# Reading a Nanobody Interface on a Nucleotidyltransferase Domain

Target, a nucleotidyltransferase domain-containing protein from Actinomycetes: MDGHTLRDYRQRYGLSQAEVAREAGMRQPDLSAIEHNRRGSDSVNRRVEAAIRRLVRPSAAIAGEQNRRDLRETLLKYGARDIRVFGSTARGDDRPGSDLDIMATFPPGFDLFDLMAVEADIEARLGIHVDVVSEDHRTPYALAEAKADAVPL

Starting binder, a nanobody: QVQLVESGGGLVQAGGSLRLSCTASGRISGIIIMAWFRQAPGKERDRVSAILVENGKTWYHDSVKGRFTISRDNAKNTVYLQMNSLKPEDTAVYYCAARILLRGGGPSFEWYWGQGTQVTVSS

Folding the sequences together gives this model.
Amino acid sequence: MDGHTLRDYRQRYGLSQAEVAREAGMRQPDLSAIEHNRRGSDSVNRRVEAAIRRLVRPSAAIAGEQNRRDLRETLLKYGARDIRVFGSTARGDDRPGSDLDIMATFPPGFDLFDLMAVEADIEARLGIHVDVVSEDHRTPYALAEAKADAVPL
Amino acid sequence: QVQLVESGGGLVQAGGSLRLSCTASGRISGIIIMAWFRQAPGKERDRVSAILVENGKTWYHDSVKGRFTISRDNAKNTVYLQMNSLKPEDTAVYYCAARILLRGGGPSFEWYWGQGTQVTVSS
């Protein structure tokens, strides 16, 4: 991820340069130089990226309409229906760096490899860890509680 | 329409190595997963390994972890299966498979298959 992409990522989640610099263990002017491609390396840029990822709350990530549209669009590309958020994000007690828990119904034939692909696409597009759960008629007992707390995306 | 052509199968002694290749051609821009399956005589086709096209994330069946490595050459639209420490129980027809994102949403829920390549591991 280059400096311009790091800046877009930080701005996408409303994080200040000061916050990210502190989390990455650097001074704010150094981060500014990295974001303008005046400074940086693969290892330094990965450290900045990891700092941003640790600061992002899933609830803040999906508070914006654009992020919700992007998430929904990605899931719809895989045939998802009835897309809901559950877990800590749905309850409002998520923390920075928590996974975003997504539940949806997928078409017949959707399998393990398809699940891996949709999670990877969401993570690449939004820069957050997601846990996608495929729902069917025979939902496990533990998932029944998640369904009770789930909210539409 | 996608076409998958495997190569690299053959006869090998137990403990030996083989490298399978699979080249995709045709409408390849929609491929989201490349995978290897195998079918031993009298058994159902089973998953061996997969690689995600987008980010190169891999998956391995427990029976092959540490011995097999899947990789992809994006420039050549080719996936490889490096098979080391081969055992007689690895004897099977190995199939390359692709999952393709269909126009209008969702991946196909059928695999597109190559013709298969025989791997035989002798004692």

## The site

Nothing here was tested at the bench: the structures and the effects on binding are all model predictions. Numbering runs sequentially along each chain.

The target's site combines helix residues (Lys76 to Tyr78, and Leu112 to Ala124) with loop residues (Gly79, and Pro107 to Asp111). Target Phe113 sits at its centre, touched by the binder's Ile33, Ala35, Arg47, Ala50, Trp59 and Trp111. Around it lie acidic residues, including Asp111, Asp114 and Asp121. Binder Arg99 forms salt bridges with Asp111 and Asp114, while Phe109 lies against the Pro107 to Phe110 loop.

## The CDR3 loop and Arg99

Trial 1. Problem: The edit is G106R/F109Y, both in CDR3. Gly106 shares a backbone-to-backbone hydrogen bond with target Lys77, and Phe109 rests on target Pro107, Pro108, Gly109 and Phe110. Does this substitution tend to improve or spoil binding?

Solution: It is predicted to spoil it, plainly. The model finds no dependable pose, so the new contacts are unknown. Arginine may bring too much bulk to a spot where glycine has no side chain. The running best is unchanged.

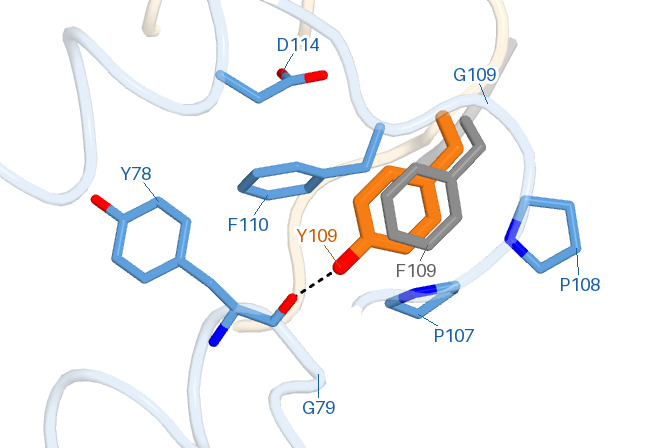
F109Y beside target Tyr78, Pro107, Pro108 and Phe110, with the old side chain gray, the new one orange and the target's residues blue. The close-ups each come from a single predicted structure, whose polar contacts are dashed; the description keeps to bonds found in a majority of the models.

Trial 2. Problem: The edit is I31L/L52F/G106E. Ile31 in CDR1 has no steady contact, Leu52 in CDR2 sits against target Met116 and Ala117, and Gly106 has its backbone bond to Lys77. Categorise it: affinity-enhancing, affinity-reducing or affinity-neutral.

Solution: Predicted affinity-reducing, by a large margin. No reliable placement emerges. Glutamate, like arginine before it, puts bulk at position 106, which may be the trouble, but the three edits cannot be separated. The starting design remains the running best.

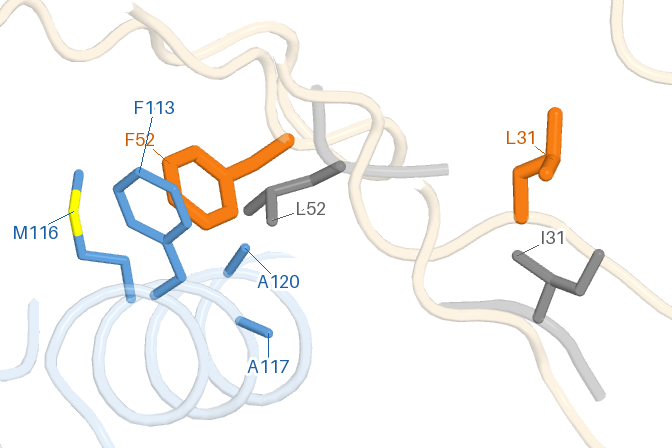
L52F and I31L near target Phe113, Met116, Ala117 and Ala120.

Trial 3. Problem: The edit is I32E/R99T. Ile32 in CDR1 only grazes target Tyr78. Arg99 in CDR3 bonds through its side chain to the backbone of Gly109 and forms salt bridges with Asp111 and Asp114. Is the variant likely to gain or lose affinity?

Solution: Likely to lose affinity, and heavily, according to the model, which offers no trustworthy pose. Threonine has no charge to pair with the two aspartates, a probable cost. The edit is dropped.

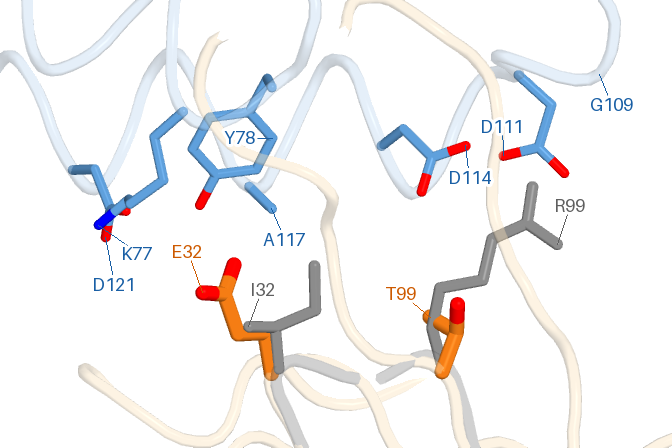
R99T and I32E, laid onto the earlier design's pose, near target Tyr78, Gly109, Asp111 and Asp114.

Trial 4. Problem: The edit is L52T/R99I. Leu52 covers target Met116 and Ala117; Arg99 holds Gly109, Asp111 and Asp114. Is this variant a poorer binder than the running best?

Solution: Yes, a poorer binder by prediction, though the drop is plain rather than large. The new contacts cannot be read with confidence. Isoleucine is uncharged, so it too would leave the aspartates unpaired. The running best stands.

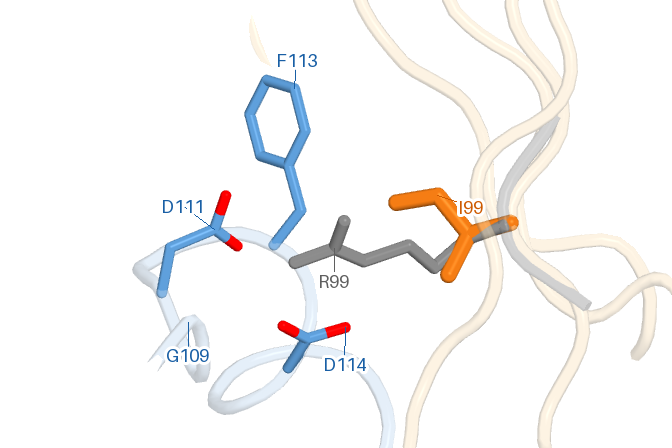
R99I, laid onto the earlier design's pose, near target Gly109, Asp111, Phe113 and Asp114.

## CDR2 and CDR3 changed together

Trial 5. Problem: Suppose we introduce L52Y/E54H/R99K. Leu52 meets target Met116 and Ala117, Glu54 in CDR2 lies close to the like-charged Asp121, and Arg99 makes its salt bridges. What happens to binding?

Solution: Binding is predicted to decrease sharply, with no settled pose. Lysine keeps the positive charge, so charge loss at 99 is not the explanation; its different shape may not replace arginine's contacts. The running best is kept.

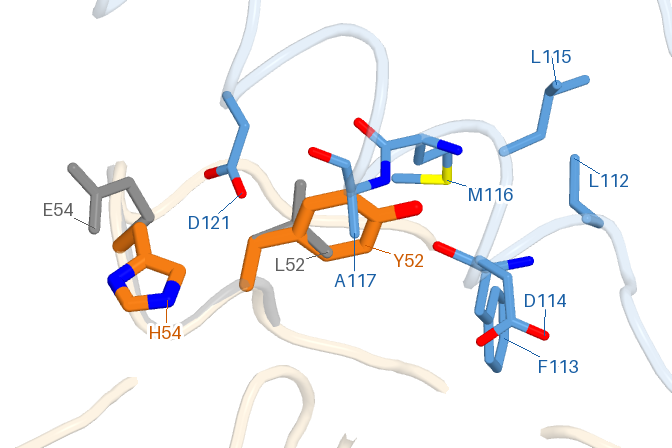
L52Y and E54H, laid onto the earlier design's pose, near target Phe113, Met116, Ala117 and Asp121.

Trial 6. Problem: The edit is K57L/L101Q/F109K. Lys57 in CDR2 lightly touches target Met116, Leu101 in CDR3 lies on Lys77, and Phe109 sits on the Pro107 to Phe110 loop. Does it tend to improve or spoil binding?

Solution: The model expects it to spoil binding badly, and gives no firm placement. At 109, a charged lysine is probably a poor match for prolines and a phenylalanine. Nothing carries forward.

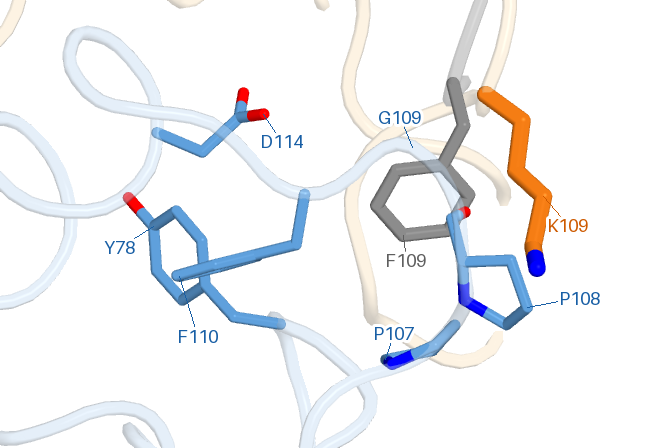
F109K, laid onto the earlier design's pose, near target Tyr78, Pro107, Pro108 and Phe110.

Trial 7. Problem: The edit is L52I/N55T/R99W. Leu52 touches target Met116 and Ala117, Asn55 in CDR2 just reaches Ala120, and Arg99 binds Gly109, Asp111 and Asp114. Enhancing, reducing or neutral?

Solution: Computed to be affinity-reducing, by a wide margin, again without a usable pose. Tryptophan is large but uncharged, so it likely cannot stand in for arginine beside two aspartates. The running best holds.

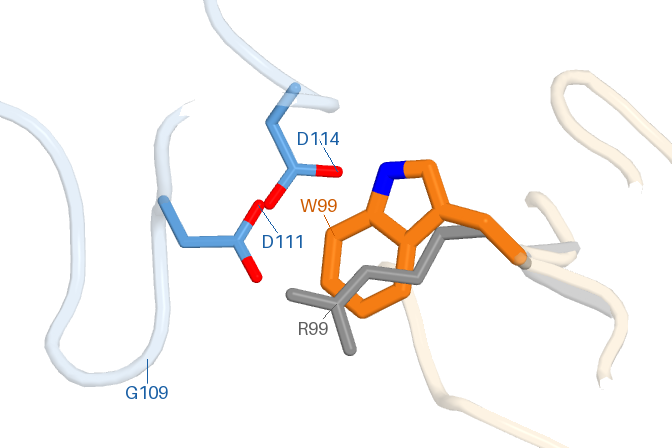
R99W, laid onto the earlier design's pose, near target Gly109, Asp111 and Asp114.

## The CDR2 patch over Met116, Ala117 and Ala120

Trial 8. Problem: The edit is L52F/N55S/S108E. Leu52 lies on target Met116 and Ala117, Asn55 makes slight contact with Ala120, and Ser108 in CDR3 has no steady partner. Is the variant likely to gain or lose affinity?

Solution: Likely to gain affinity, the model says, by a plain step. Phe52 keeps Met116 and Ala117, and Ser55 now rests on Ala120; Glu108 finds no steady contact. Nearby, Ile32 reaches Tyr78, Glu54 reaches Asp121 and Lys57 reaches Ala120, while Trp59 loses Leu112. The larger aromatic ring may cover this nonpolar patch better. L52F also appeared in Trial 2, so it is not harmful in every setting. All three edits enter the running best.

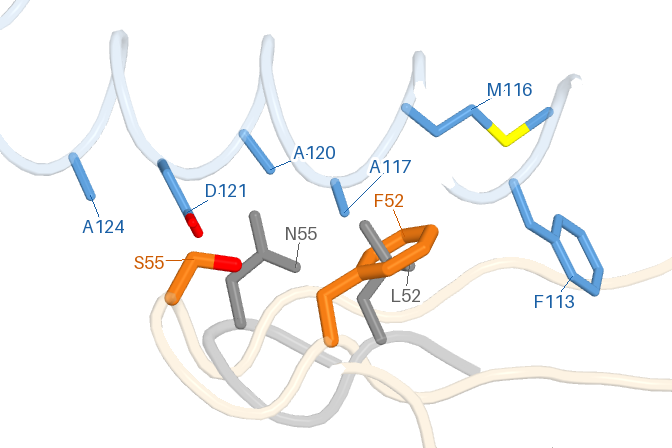
L52F and N55S near target Met116, Ala117, Ala120 and Asp121.

Trial 9. Problem: The edit is F52I/E54D. Phe52 covers target Met116 and Ala117; Glu54 now forms a salt bridge with Lys77 and touches Asp121. Is this a poorer binder than the running best?

Solution: Yes, a much poorer binder by prediction. The whole pose shifts: Ile52 touches Met116 and Ala120, while Asp54 pairs with Arg53 but sits near the like-charged Glu49 and Glu123. That crowding of negative charge may contribute. The edit is set aside.

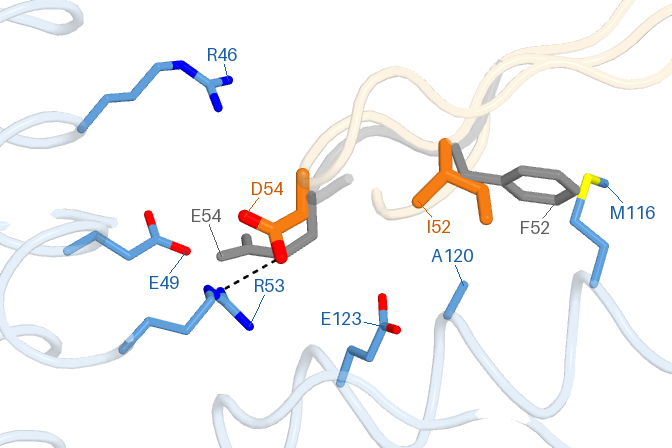
E54D and F52I, with the old binder laid onto the new pose, near target Glu49, Arg53, Met116 and Ala120.

Trial 10. Problem: Now introduce S55E/R99K. Ser55 rests on target Ala120, and Arg99 holds Gly109, Asp111 and Asp114. What happens to binding?

Solution: Binding is expected to fall a long way, and no clear pose results. Glu55 would add negative charge in the neighbourhood of Asp121, a possible penalty, though R99K may share the blame. The running best is untouched.

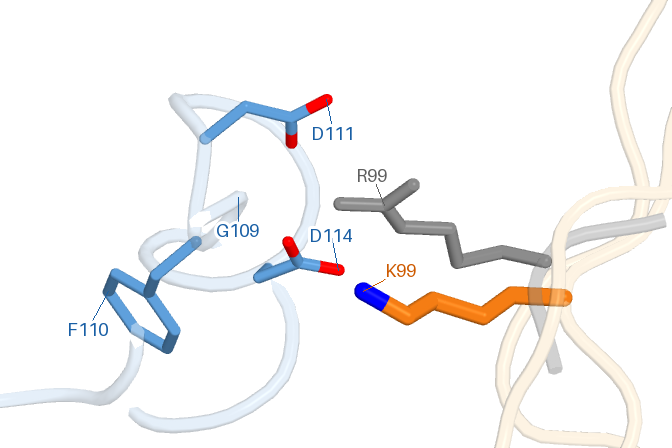
R99K, laid onto the earlier design's pose, near target Gly109, Phe110, Asp111 and Asp114.

Trial 11. Problem: The edit is E54K/S55Y/F109Y. Glu54 pairs with target Lys77 and touches Asp121, Ser55 meets Ala120, and Phe109 contacts Tyr78, Pro107, Phe110 and Asp114. Does it tend to improve or spoil binding?

Solution: It is predicted to spoil it severely. The binder moves: Lys54 pairs with Glu49, Tyr55 stacks on and hydrogen-bonds to His129, and Tyr109 lands on Asp121. Lysine at 54 would repel Lys77 in the old pose, which may help explain the move. The running best stays.

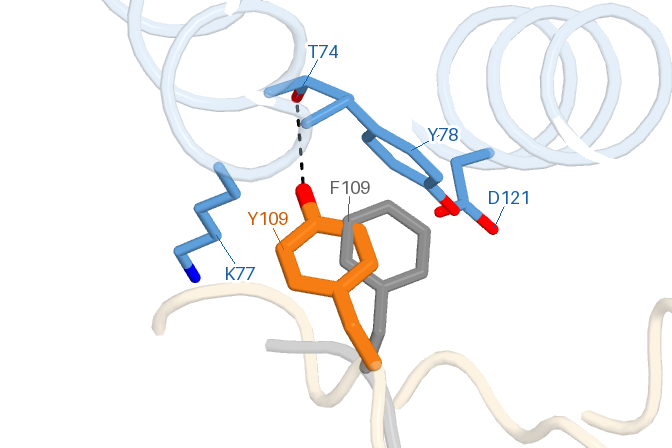
F109Y, with the old binder laid onto the new pose, near target Thr74, Lys77, Tyr78 and Asp121.

Trial 12. Problem: The edit is A50D/F109Y. Ala50 in CDR2 lies against target Phe113, and Phe109 has the contacts just described. Enhancing, reducing or neutral?

Solution: Affinity-reducing in the model's view, and strongly so, with the new arrangement unresolved. A charged aspartate is likely a poor neighbour for the nonpolar Phe113 ring. The edit goes no further.

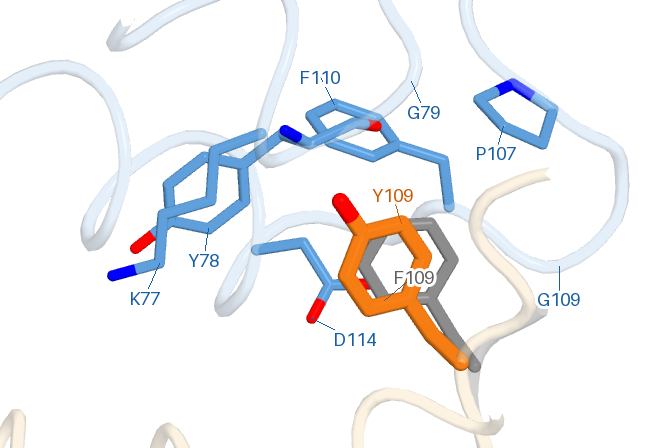
F109Y, laid onto the earlier design's pose, near target Tyr78, Pro107, Phe110 and Asp114.

## CDR1 and the surroundings of Phe113

Trial 13. Problem: The edit is I33T/M34L, both in CDR1. Ile33 sits on target Phe113 and Ala117; Met34 has no steady target contact. Is affinity likely to be gained or lost?

Solution: Likely gained, by a plain predicted step. Thr33 makes only slight contact with Phe113 and Ala117, and Leu34 still has no steady one, but Ala35 and Phe52 now rest on Phe113. The smaller threonine may leave them room. Both edits join the running best.

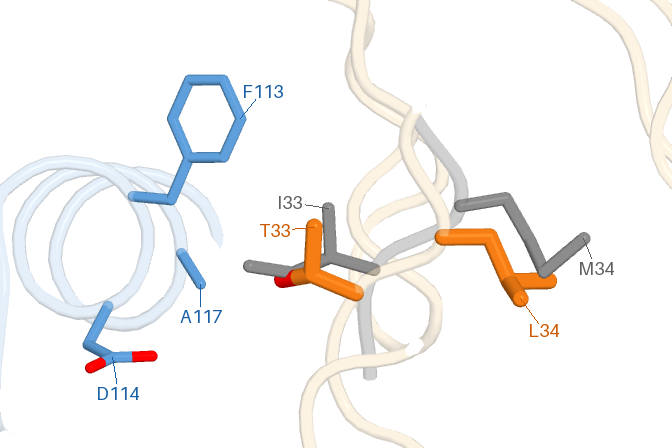
I33T and M34L near target Phe113, Asp114 and Ala117.

Trial 14. Problem: The edit is T33G/E54R. Thr33 lightly touches target Phe113 and Ala117; Glu54 pairs with Lys77 and lies against Asp121. Is the variant a poorer binder than the running best?

Solution: Yes, far poorer by prediction, and its pose is uncertain. Arg54 would swap an attraction to Lys77 for a repulsion, a likely cost. The running best remains.

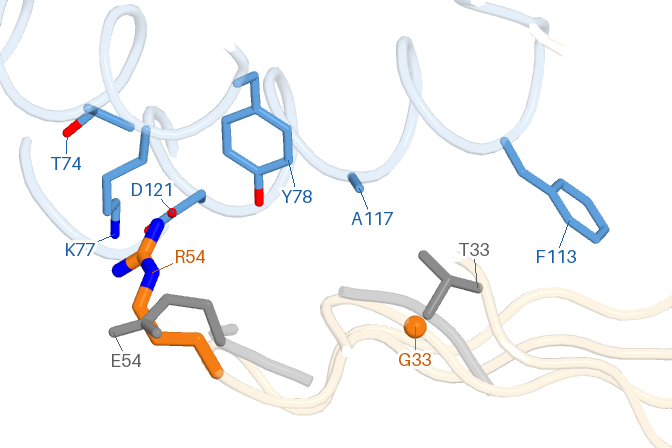
E54R and T33G, laid onto the earlier design's pose, near target Lys77, Phe113, Ala117 and Asp121.

Trial 15. Problem: Try F52Y/R99D. Phe52 covers target Phe113, Met116 and Ala117; Arg99 bonds to Gly109, pairs with Asp111 and Asp114, and lies on Asp114. What happens to binding?

Solution: Binding is predicted to drop steeply. Tyr52 keeps Met116 and Ala117 and its side chain hydrogen-bonds to the backbone of Phe113, but Asp99 ends up near like-charged Asp121, and Ala35 loses Phe113. Reversing the charge at 99 on an acidic surface probably hurts. The edit is not kept.

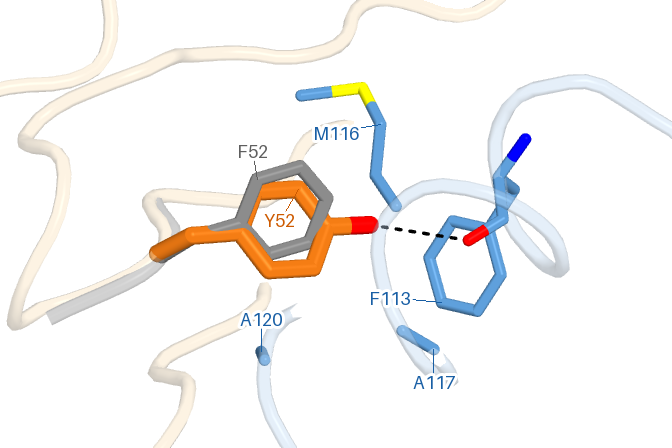
F52Y, with the old binder laid onto the new pose, near target Phe113, Met116, Ala117 and Ala120.

Trial 16. Problem: The edit is A50M/R99T/E108Y. Ala50 touches target Phe113, Arg99 holds Gly109, Asp111 and Asp114, and Glu108 now rests on Pro108. Does it tend to improve or spoil binding?

Solution: The prediction is that it spoils binding by a large margin. Met50 still meets Phe113 and Tyr108 still meets Pro108, but Thr99 only brushes Asp114. Phe52 gains Ala120 yet loses Phe113, as do Ala35 and Phe37. The missing salt bridges are a likely reason. The running best does not change.

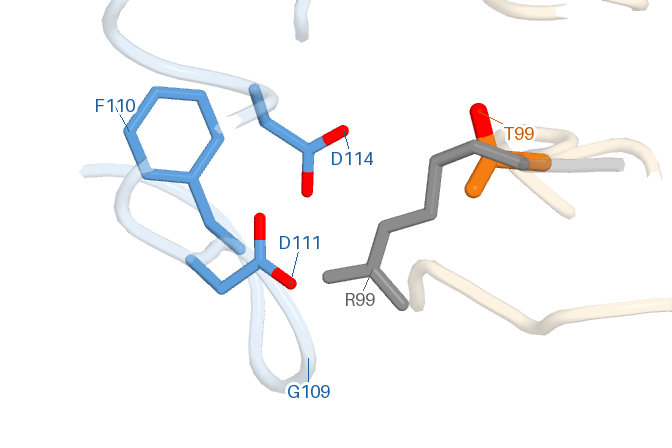
R99T near target Gly109, Phe110, Asp111 and Asp114.

## The overall best

The best design is the one from Trial 13, carrying L52F/N55S/S108E and I33T/M34L. It is predicted to bind far better than the start, with a confident computed interface.

Final binder: QVQLVESGGGLVQAGGSLRLSCTASGRISGIITLAWFRQAPGKERDRVSAIFVESGKTWYHDSVKGRFTISRDNAKNTVYLQMNSLKPEDTAVYYCAARILLRGGGPEFEWYWGQGTQVTVSS

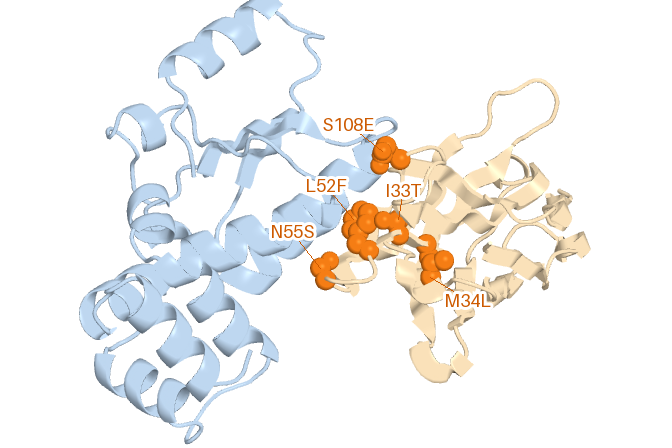
The whole final complex, with the target pale blue, the binder pale orange, and the side chains that differ from the start as orange spheres.

## What this target wants from a binder

The predictions favor a positive arginine at 99, facing Asp111 and Asp114. Threonine, isoleucine, tryptophan, aspartate and even lysine there all came with losses, though always alongside other edits.

Position 52 favors phenylalanine over Met116, Ala117 and Phe113; threonine, isoleucine and tyrosine appeared only in losing combinations. Position 54 favors glutamate, which can pair with Lys77. Histidine, aspartate, lysine and arginine all fared worse in company.

Small residues suit positions 50 and 55: alanine against Phe113 and serine against Ala120. Threonine at 33 is accepted, with M34L beside it. Glycine at 106 and phenylalanine at 109 are the safer choices, since every trial that replaced them lost, though none isolated them. Arg47, Trp59 and Trp111 also touch Phe113 but were never varied, so their value is inferred from contacts alone.

Avoid placing acids near the target's aspartates without a lysine to pair with, charge against Phe113, and bulk at 106.